Engineer: A phenylalanine sits near several glutamates on one face of this target, a putative Se/S carrier protein-like domain-containing protein from Syntrophomonadaceae. The binder is a nanobody, numbered sequentially along its chain.

Target: MNNELITINEFYLFTFVSTSHALKAEKVLKNAGGEFIMIPTLREISSSCGLSIKIAPPFLKEYQELFKENKVALAGTYYVTKEQGKNLVRKLDA

Starting nanobody: DVQLQASGGGSVQAGGSLRLSCVASQNISSFQLLGWYRQVPGSQRERVALILRDNPYYAGSVEGRFTISRDNAKNSIYLQMNNLKPEDSAVYYCRAAGLREYWGQGTQVTVSS

Structure prediction before any mutation:
């Protein structure tokens, strides 16, 4: 399962206001049993925190709600596709 | 490729009960998310109940009245709906999700006052 998540070319990224909130998000998802990967924030994204959470697209709304319920402070949410070796990144409206 | 078939909808008076069923064409134990959603015309589909891995979650408007469950041996997802209200009238859709997501075709629930 995680190996397939590592290689997907279409995914969402969550970024966080601080490392503390990235770690809180990790704990929230682990406790809920949600699949995710913690990765370095992509170069295409300007962020104060260098840690991001990568998820498969079907989980977006459910994970957003978990973060809201647990007061995880997101800096942003991004839709990422990989085309011709490049990341194409689109920031989602809050 | 997975096919989901929803059933069990119908018309019922307020205060009544219905049990929705959703049968998958393949093993449901591999999906991290199993859920029920509902939609009224002109609105977005909204979450009603879901199981994320083994943890159930409910919309506040149905908590205490609805129960989601699964039977892996029958590849089935259920929604027991008790004390139904007119506000619960909608088309109900089941969902199974992992790296990909699959939706049932919907089953109509109509609650009359």

Analyst: That phenylalanine is the target's Phe59. Every structure and outcome here is computed, not measured. Each design is compared with the parent, the best so far.

Engineer: Tighter or looser binding after L99G?

Analyst: Much looser, by prediction. Leu99 in the binder's CDR3 packs against target Glu4. Glycine removes that side chain and adds flexibility, and no reliable complex emerges.

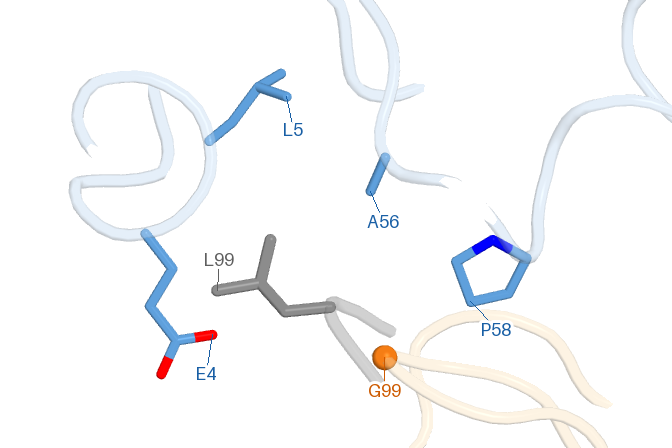
L99G near target Glu4, Leu5, Ala56 and Pro58, with the old side chain gray, the new orange and the target blue. Dashes in these pictures mark polar contacts in a single prediction; only those that persist from model to model count as bonds in the text.

Engineer: I'm deciding whether to order R100I. Does it bind better or worse?

Analyst: Predicted binding is about the same, so the parent stays. Either residue at this CDR3 position only grazes target Pro58, though binder Gln32 gains a hydrogen bond to target Glu35.

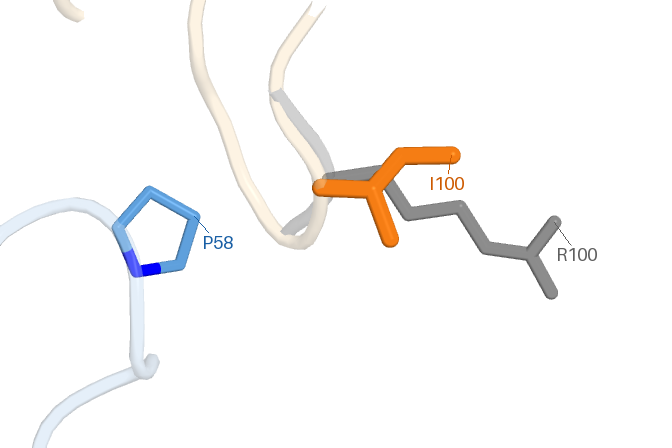
R100I beside target Pro58.

Engineer: Is binding impaired by L33Y?

Analyst: Yes, severely, in the prediction. Leu33 in CDR1 rests against target Phe59 and Glu62. With tyrosine the binder finds no convincing placement, perhaps because the ring is too bulky.

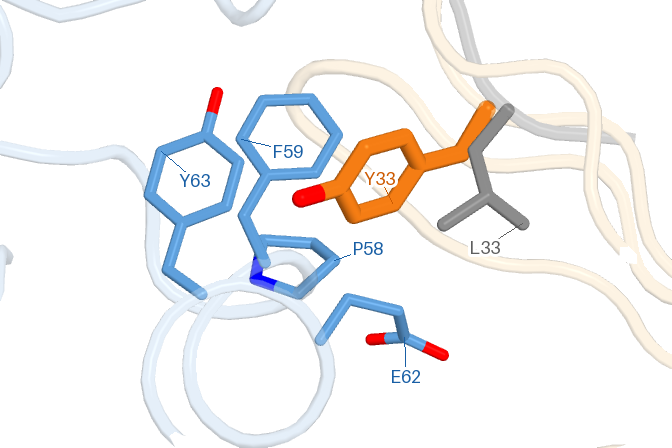
L33Y with target Pro58, Phe59, Glu62 and Tyr63.

Engineer: Any binding benefit from L33K?

Analyst: None; it's a large predicted liability. Lysine could in principle pair with target Glu62, but no dependable pose forms. Burying a charge against target Phe59 may cost too much.

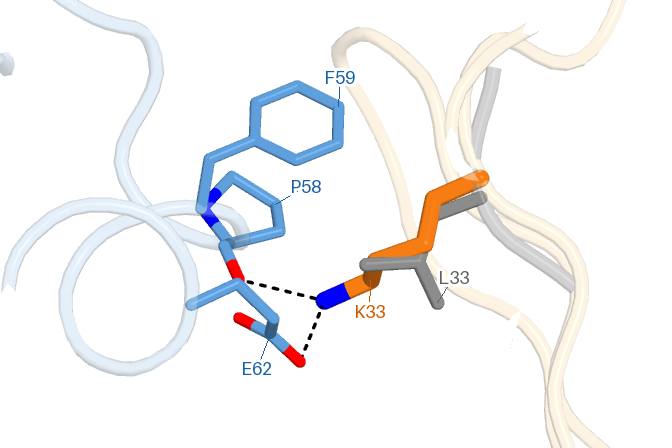
L33K with target Pro58, Phe59 and Glu62.

Engineer: Does L99K hurt binding?

Analyst: Yes, it's predicted to hurt badly. The docking becomes uncertain, although lysine's charge complements target Glu4. Taken with glycine, this suggests that leucine's nonpolar bulk matters here.

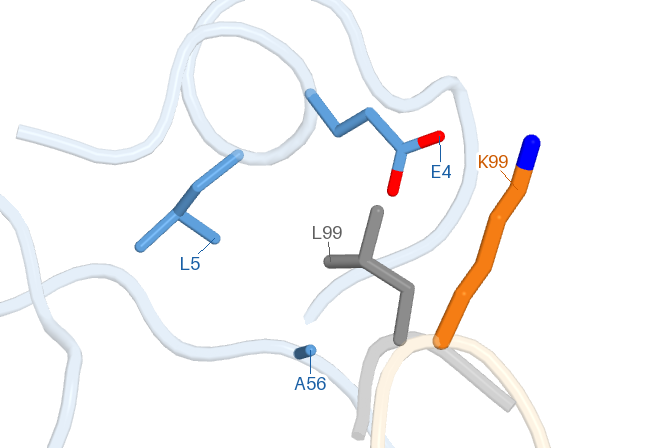
L99K near target Glu4, Leu5 and Ala56.

Engineer: Tighter or looser with S30P?

Analyst: Neither, really, as modelled. Ser30 in CDR1 only brushes target Met1, and proline makes no consistent contact, so there seems little to lose.

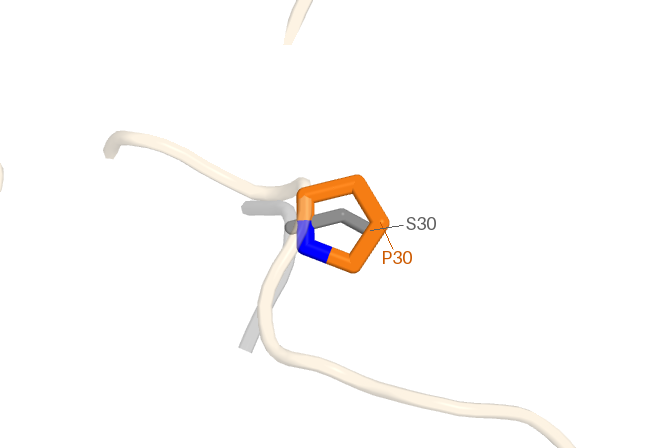
S30P, with no target residue close enough to draw.

Engineer: If I order R95G, should I expect better or worse binding?

Analyst: Expect far worse. Arg95 in CDR3 forms a salt bridge with target Glu62 and a hydrogen bond to the backbone of target Pro58. Glycine's lack of a side chain rules out both, and no credible pose remains.

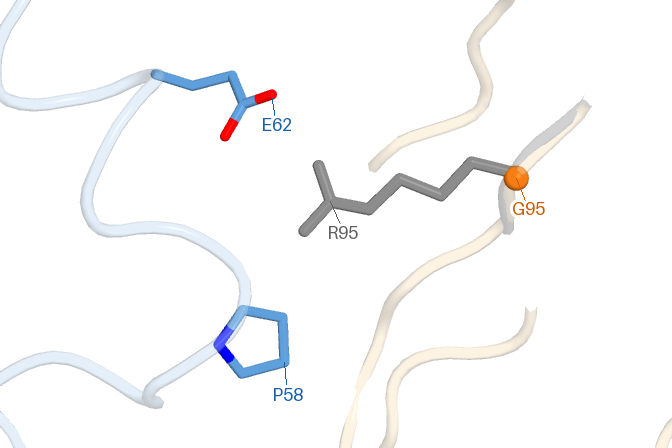
R95G laid onto the parent's pose, with target Pro58 and Glu62.

Engineer: Does L52F impair binding?

Analyst: Yes, heavily, by prediction. Leu52 in CDR2 nestles against target Ala32, Gly34 and Phe59. Phenylalanine is also hydrophobic, yet leaves the complex poorly defined, so its larger, rigid ring probably doesn't fit.

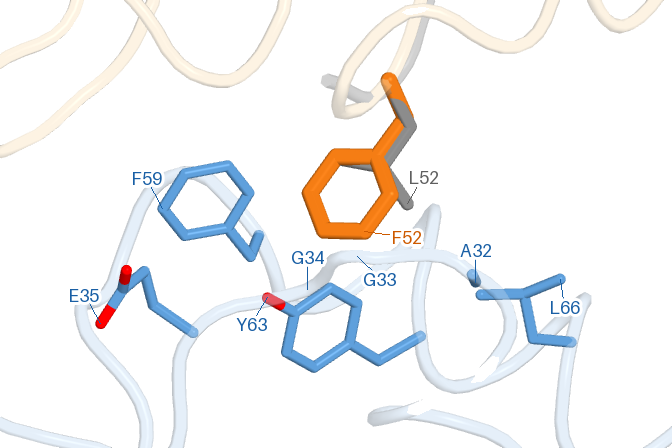
L52F laid onto the parent's pose, with target Ala32, Gly34, Phe59 and their neighbours.

Engineer: Is there any benefit from R95Y?

Analyst: None; it's a predicted liability, though milder than glycine. Tyrosine only skims target Pro58, losing arginine's hydrogen bond and salt bridge. Binder Arg47 picks up target Glu62 and binder Ala97 meets target Pro58, apparently without fully compensating, while binder Gln32 leaves target Met1.

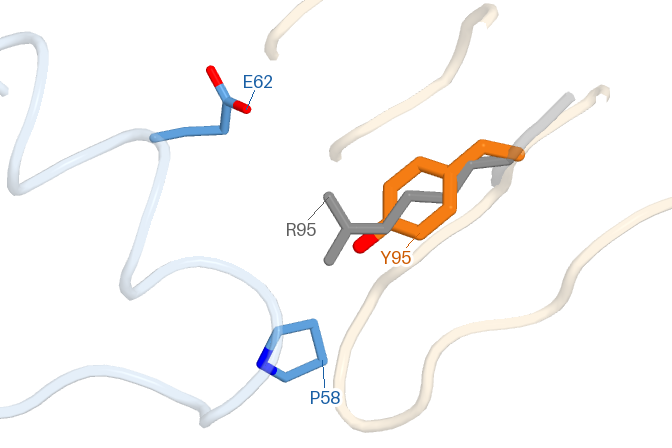
R95Y with target Pro58 and Glu62.

Engineer: Does R100Y hurt?

Analyst: No, predicted binding is essentially unchanged. Like arginine, the ring makes only glancing contact with target Pro58.

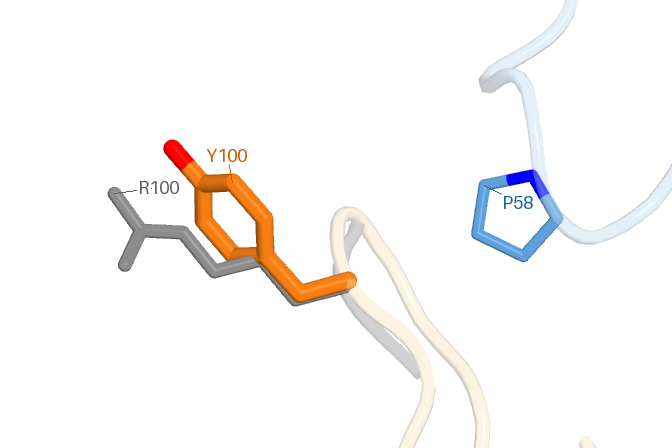
R100Y beside target Pro58.

Engineer: Tighter or looser after R100S?

Analyst: Neither, in the prediction. Serine also just grazes target Pro58, and binder Gln32 loses target Met1 at no evident cost. Binder position 100 seems indifferent to size and charge.

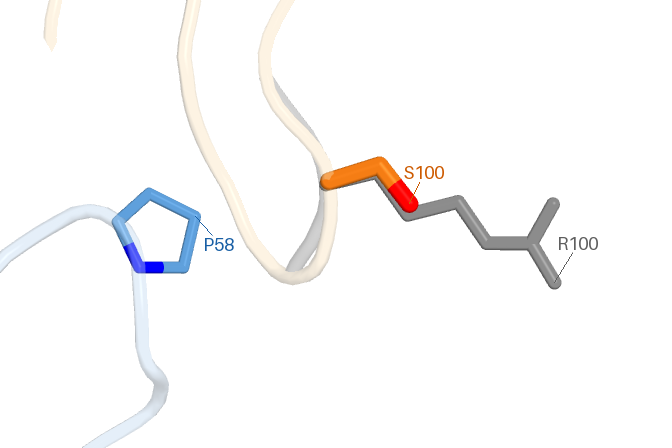
R100S beside target Pro58.

Engineer: I'm considering ordering R53A. Better or worse?

Analyst: About the same, as computed. Arg53 in CDR2 has a salt bridge to target Glu35 and a hydrogen bond to the backbone of target Gly33. Alanine keeps only the packing on Gly33, and binder Gln32 again leaves target Met1. Those polar links look dispensable, perhaps because water competes for them.

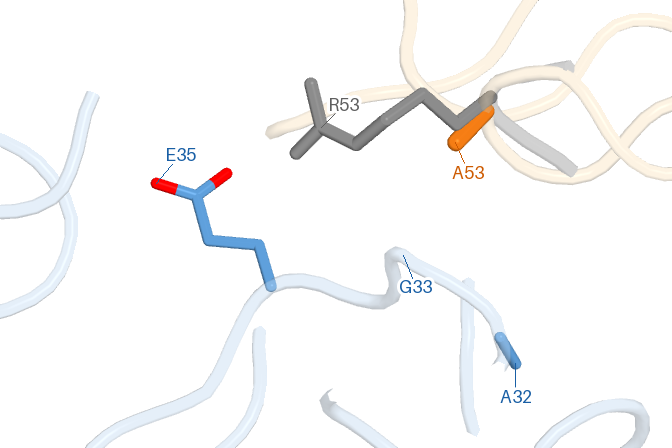
R53A with target Ala32, Gly33 and Glu35.

Engineer: Is binding impaired by L33V?

Analyst: Yes, the predicted loss is large, with no trustworthy pose. Valine is nonpolar but shorter and branched nearer the backbone, so it may not reach target Phe59 and Glu62 as leucine does.

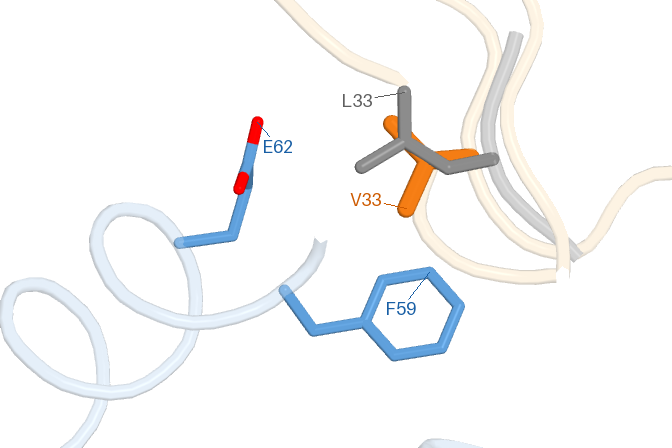
L33V with target Phe59 and Glu62.

Engineer: Any binding benefit from Q32N?

Analyst: Yes, a predicted benefit, and this becomes the parent. Gln32 in CDR1 packs against target Met1, Glu35 and Phe59. Asparagine gives up Met1, keeps the others, and hydrogen-bonds to the backbone of target Gly33 and Glu35. The shorter side chain probably positions its amide better for that loop. Binder Leu52 also reaches target Gly33, while binder Arg53 loses its salt bridge.

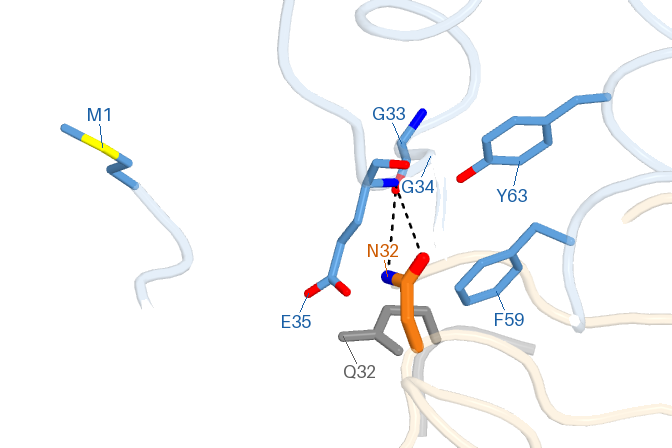
Q32N with target Met1, Gly33, Gly34, Glu35, Phe59 and Tyr63.

Engineer: Does G98R hurt binding?

Analyst: No, it's predicted to help, and it joins Q32N in the parent. Gly98 in CDR3 hardly meets target Ala56, Pro58 and Phe59. Arginine reaches out to form salt bridges with target Glu4 and Glu35, lying along the latter, and binder Ala97 settles against target Pro58. A long, positive side chain plausibly suits this acidic patch.

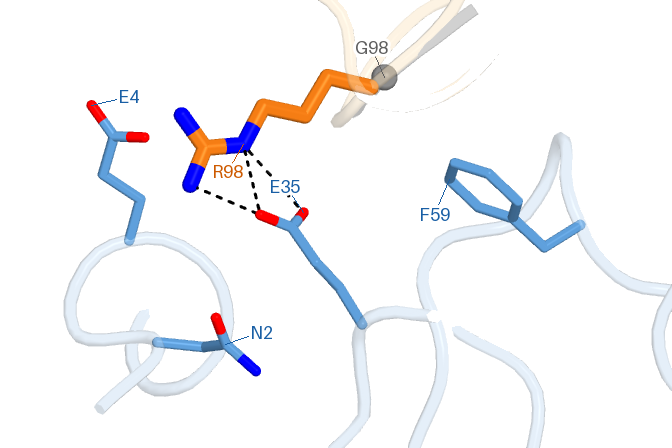
G98R with target Asn2, Glu4, Glu35 and Phe59.

Engineer: Tighter or looser after L33Q?

Analyst: Much looser, as modelled. Glutamine still touches target Phe59 but loses Glu62, which binder Arg47 now contacts. Binder Arg95 loses its salt bridge, binder Leu52 leaves target Phe59, and binder Asn32 drops its bond to target Glu35's backbone. A polar amide here seems to unsettle the surrounding interface.

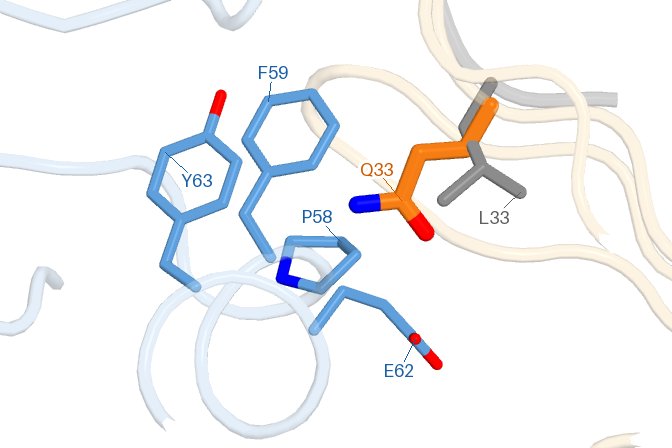
L33Q with target Pro58, Phe59, Glu62 and Tyr63.

Engineer: Would L33M bind better or worse, if I ordered it?

Analyst: Neither; it's predicted to be about the same, so leucine stays. Methionine preserves the packing on target Phe59 and Glu62, and binder Arg98 adds contact with target Met1. Unlike the other replacements, it is both nonpolar and close to leucine in volume, which likely explains the tolerance.

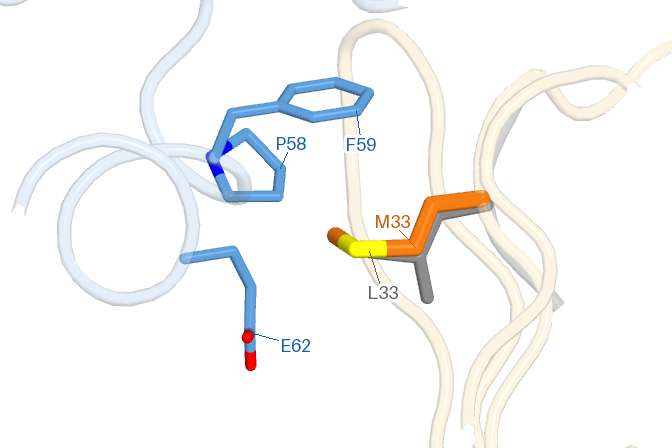
L33M with target Pro58, Phe59 and Glu62.

Engineer: Is binding impaired by Y57F?

Analyst: Not at all; predicted binding is enhanced, and the parent takes this substitution too. Tyr57 in CDR2 packs on target Ala32 in the parent, and so does phenylalanine, so the contacts don't explain the gain. Shedding a hydroxyl near a nonpolar surface might help.

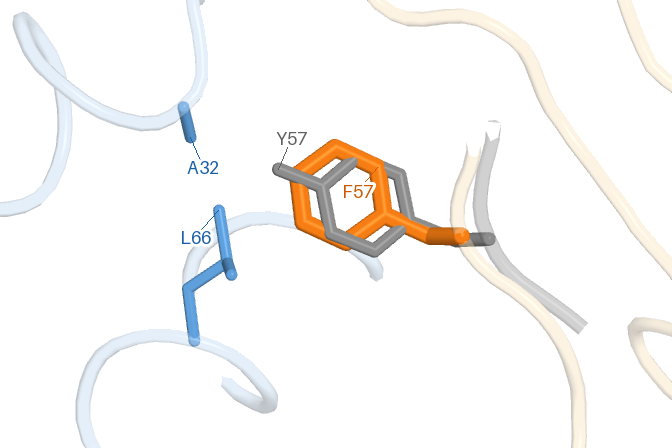
Y57F with target Ala32 and Leu66.

Engineer: Any benefit from R98E?

Analyst: None; it's a predicted liability. Binder Arg98 packs and forms a salt bridge with target Glu35. Glutamate loses both and brings a negative charge close to target Glu4, where repulsion is likely.

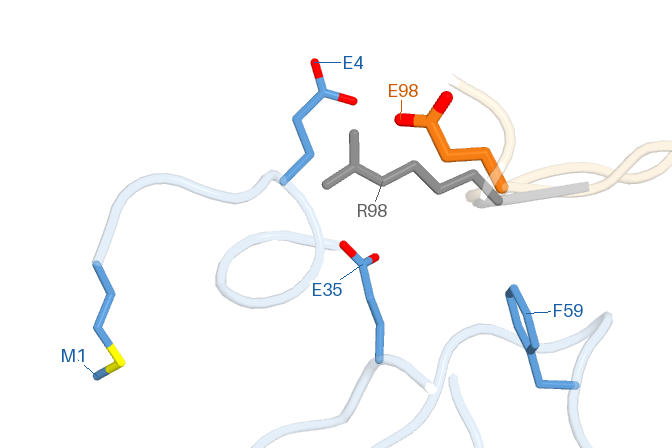
R98E with target Met1, Glu4, Glu35 and Phe59.

Engineer: Which design comes out best overall?

Analyst: Q32N+G98R+Y57F, which is predicted to bind far better than the starting nanobody, with a confidently modelled interface.

Its sequence: DVQLQASGGGSVQAGGSLRLSCVASQNISSFNLLGWYRQVPGSQRERVALILRDNPFYAGSVEGRFTISRDNAKNSIYLQMNNLKPEDSAVYYCRAARLREYWGQGTQVTVSS

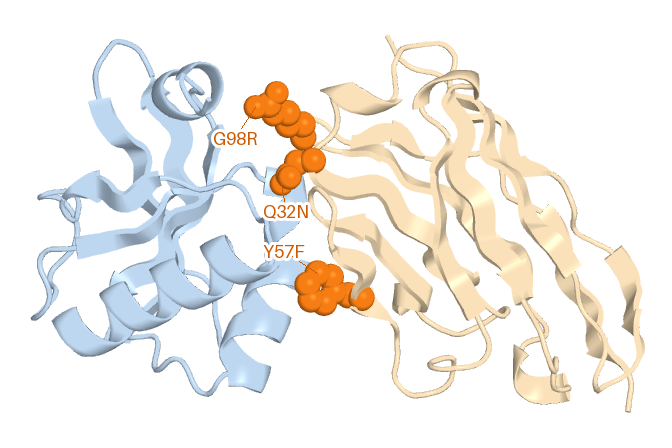
The whole final complex, with the target pale blue, the binder pale orange and the side chains that differ from the start as orange spheres.

Engineer: So what does this target want from a binder?

Analyst: The predictions favor closely fitted nonpolar side chains around target Phe59: leucine or methionine at binder position 33, and leucine at 52. They also favor binder Leu99 against target Glu4 and Ile8, and binder Phe57 against target Ala32.

For polar contacts, they favor binder Arg95 for target Glu62 and the Pro58 backbone, binder Arg98 for target Glu35, and the short amide of binder Asn32 for the target's loop backbone. Binder positions 30, 53 and 100 tolerate the substitutions tried, so a modelled salt bridge isn't always worth preserving.

The predictions argue against aromatic rings at binder positions 33 and 52, valine or polar side chains at 33, glycine or lysine at 99, giving up Arg95, and a negative charge at 98. Even on this acidic surface, adding a positive charge is favored where it fills a vacancy, and disfavored where it displaces a packed leucine.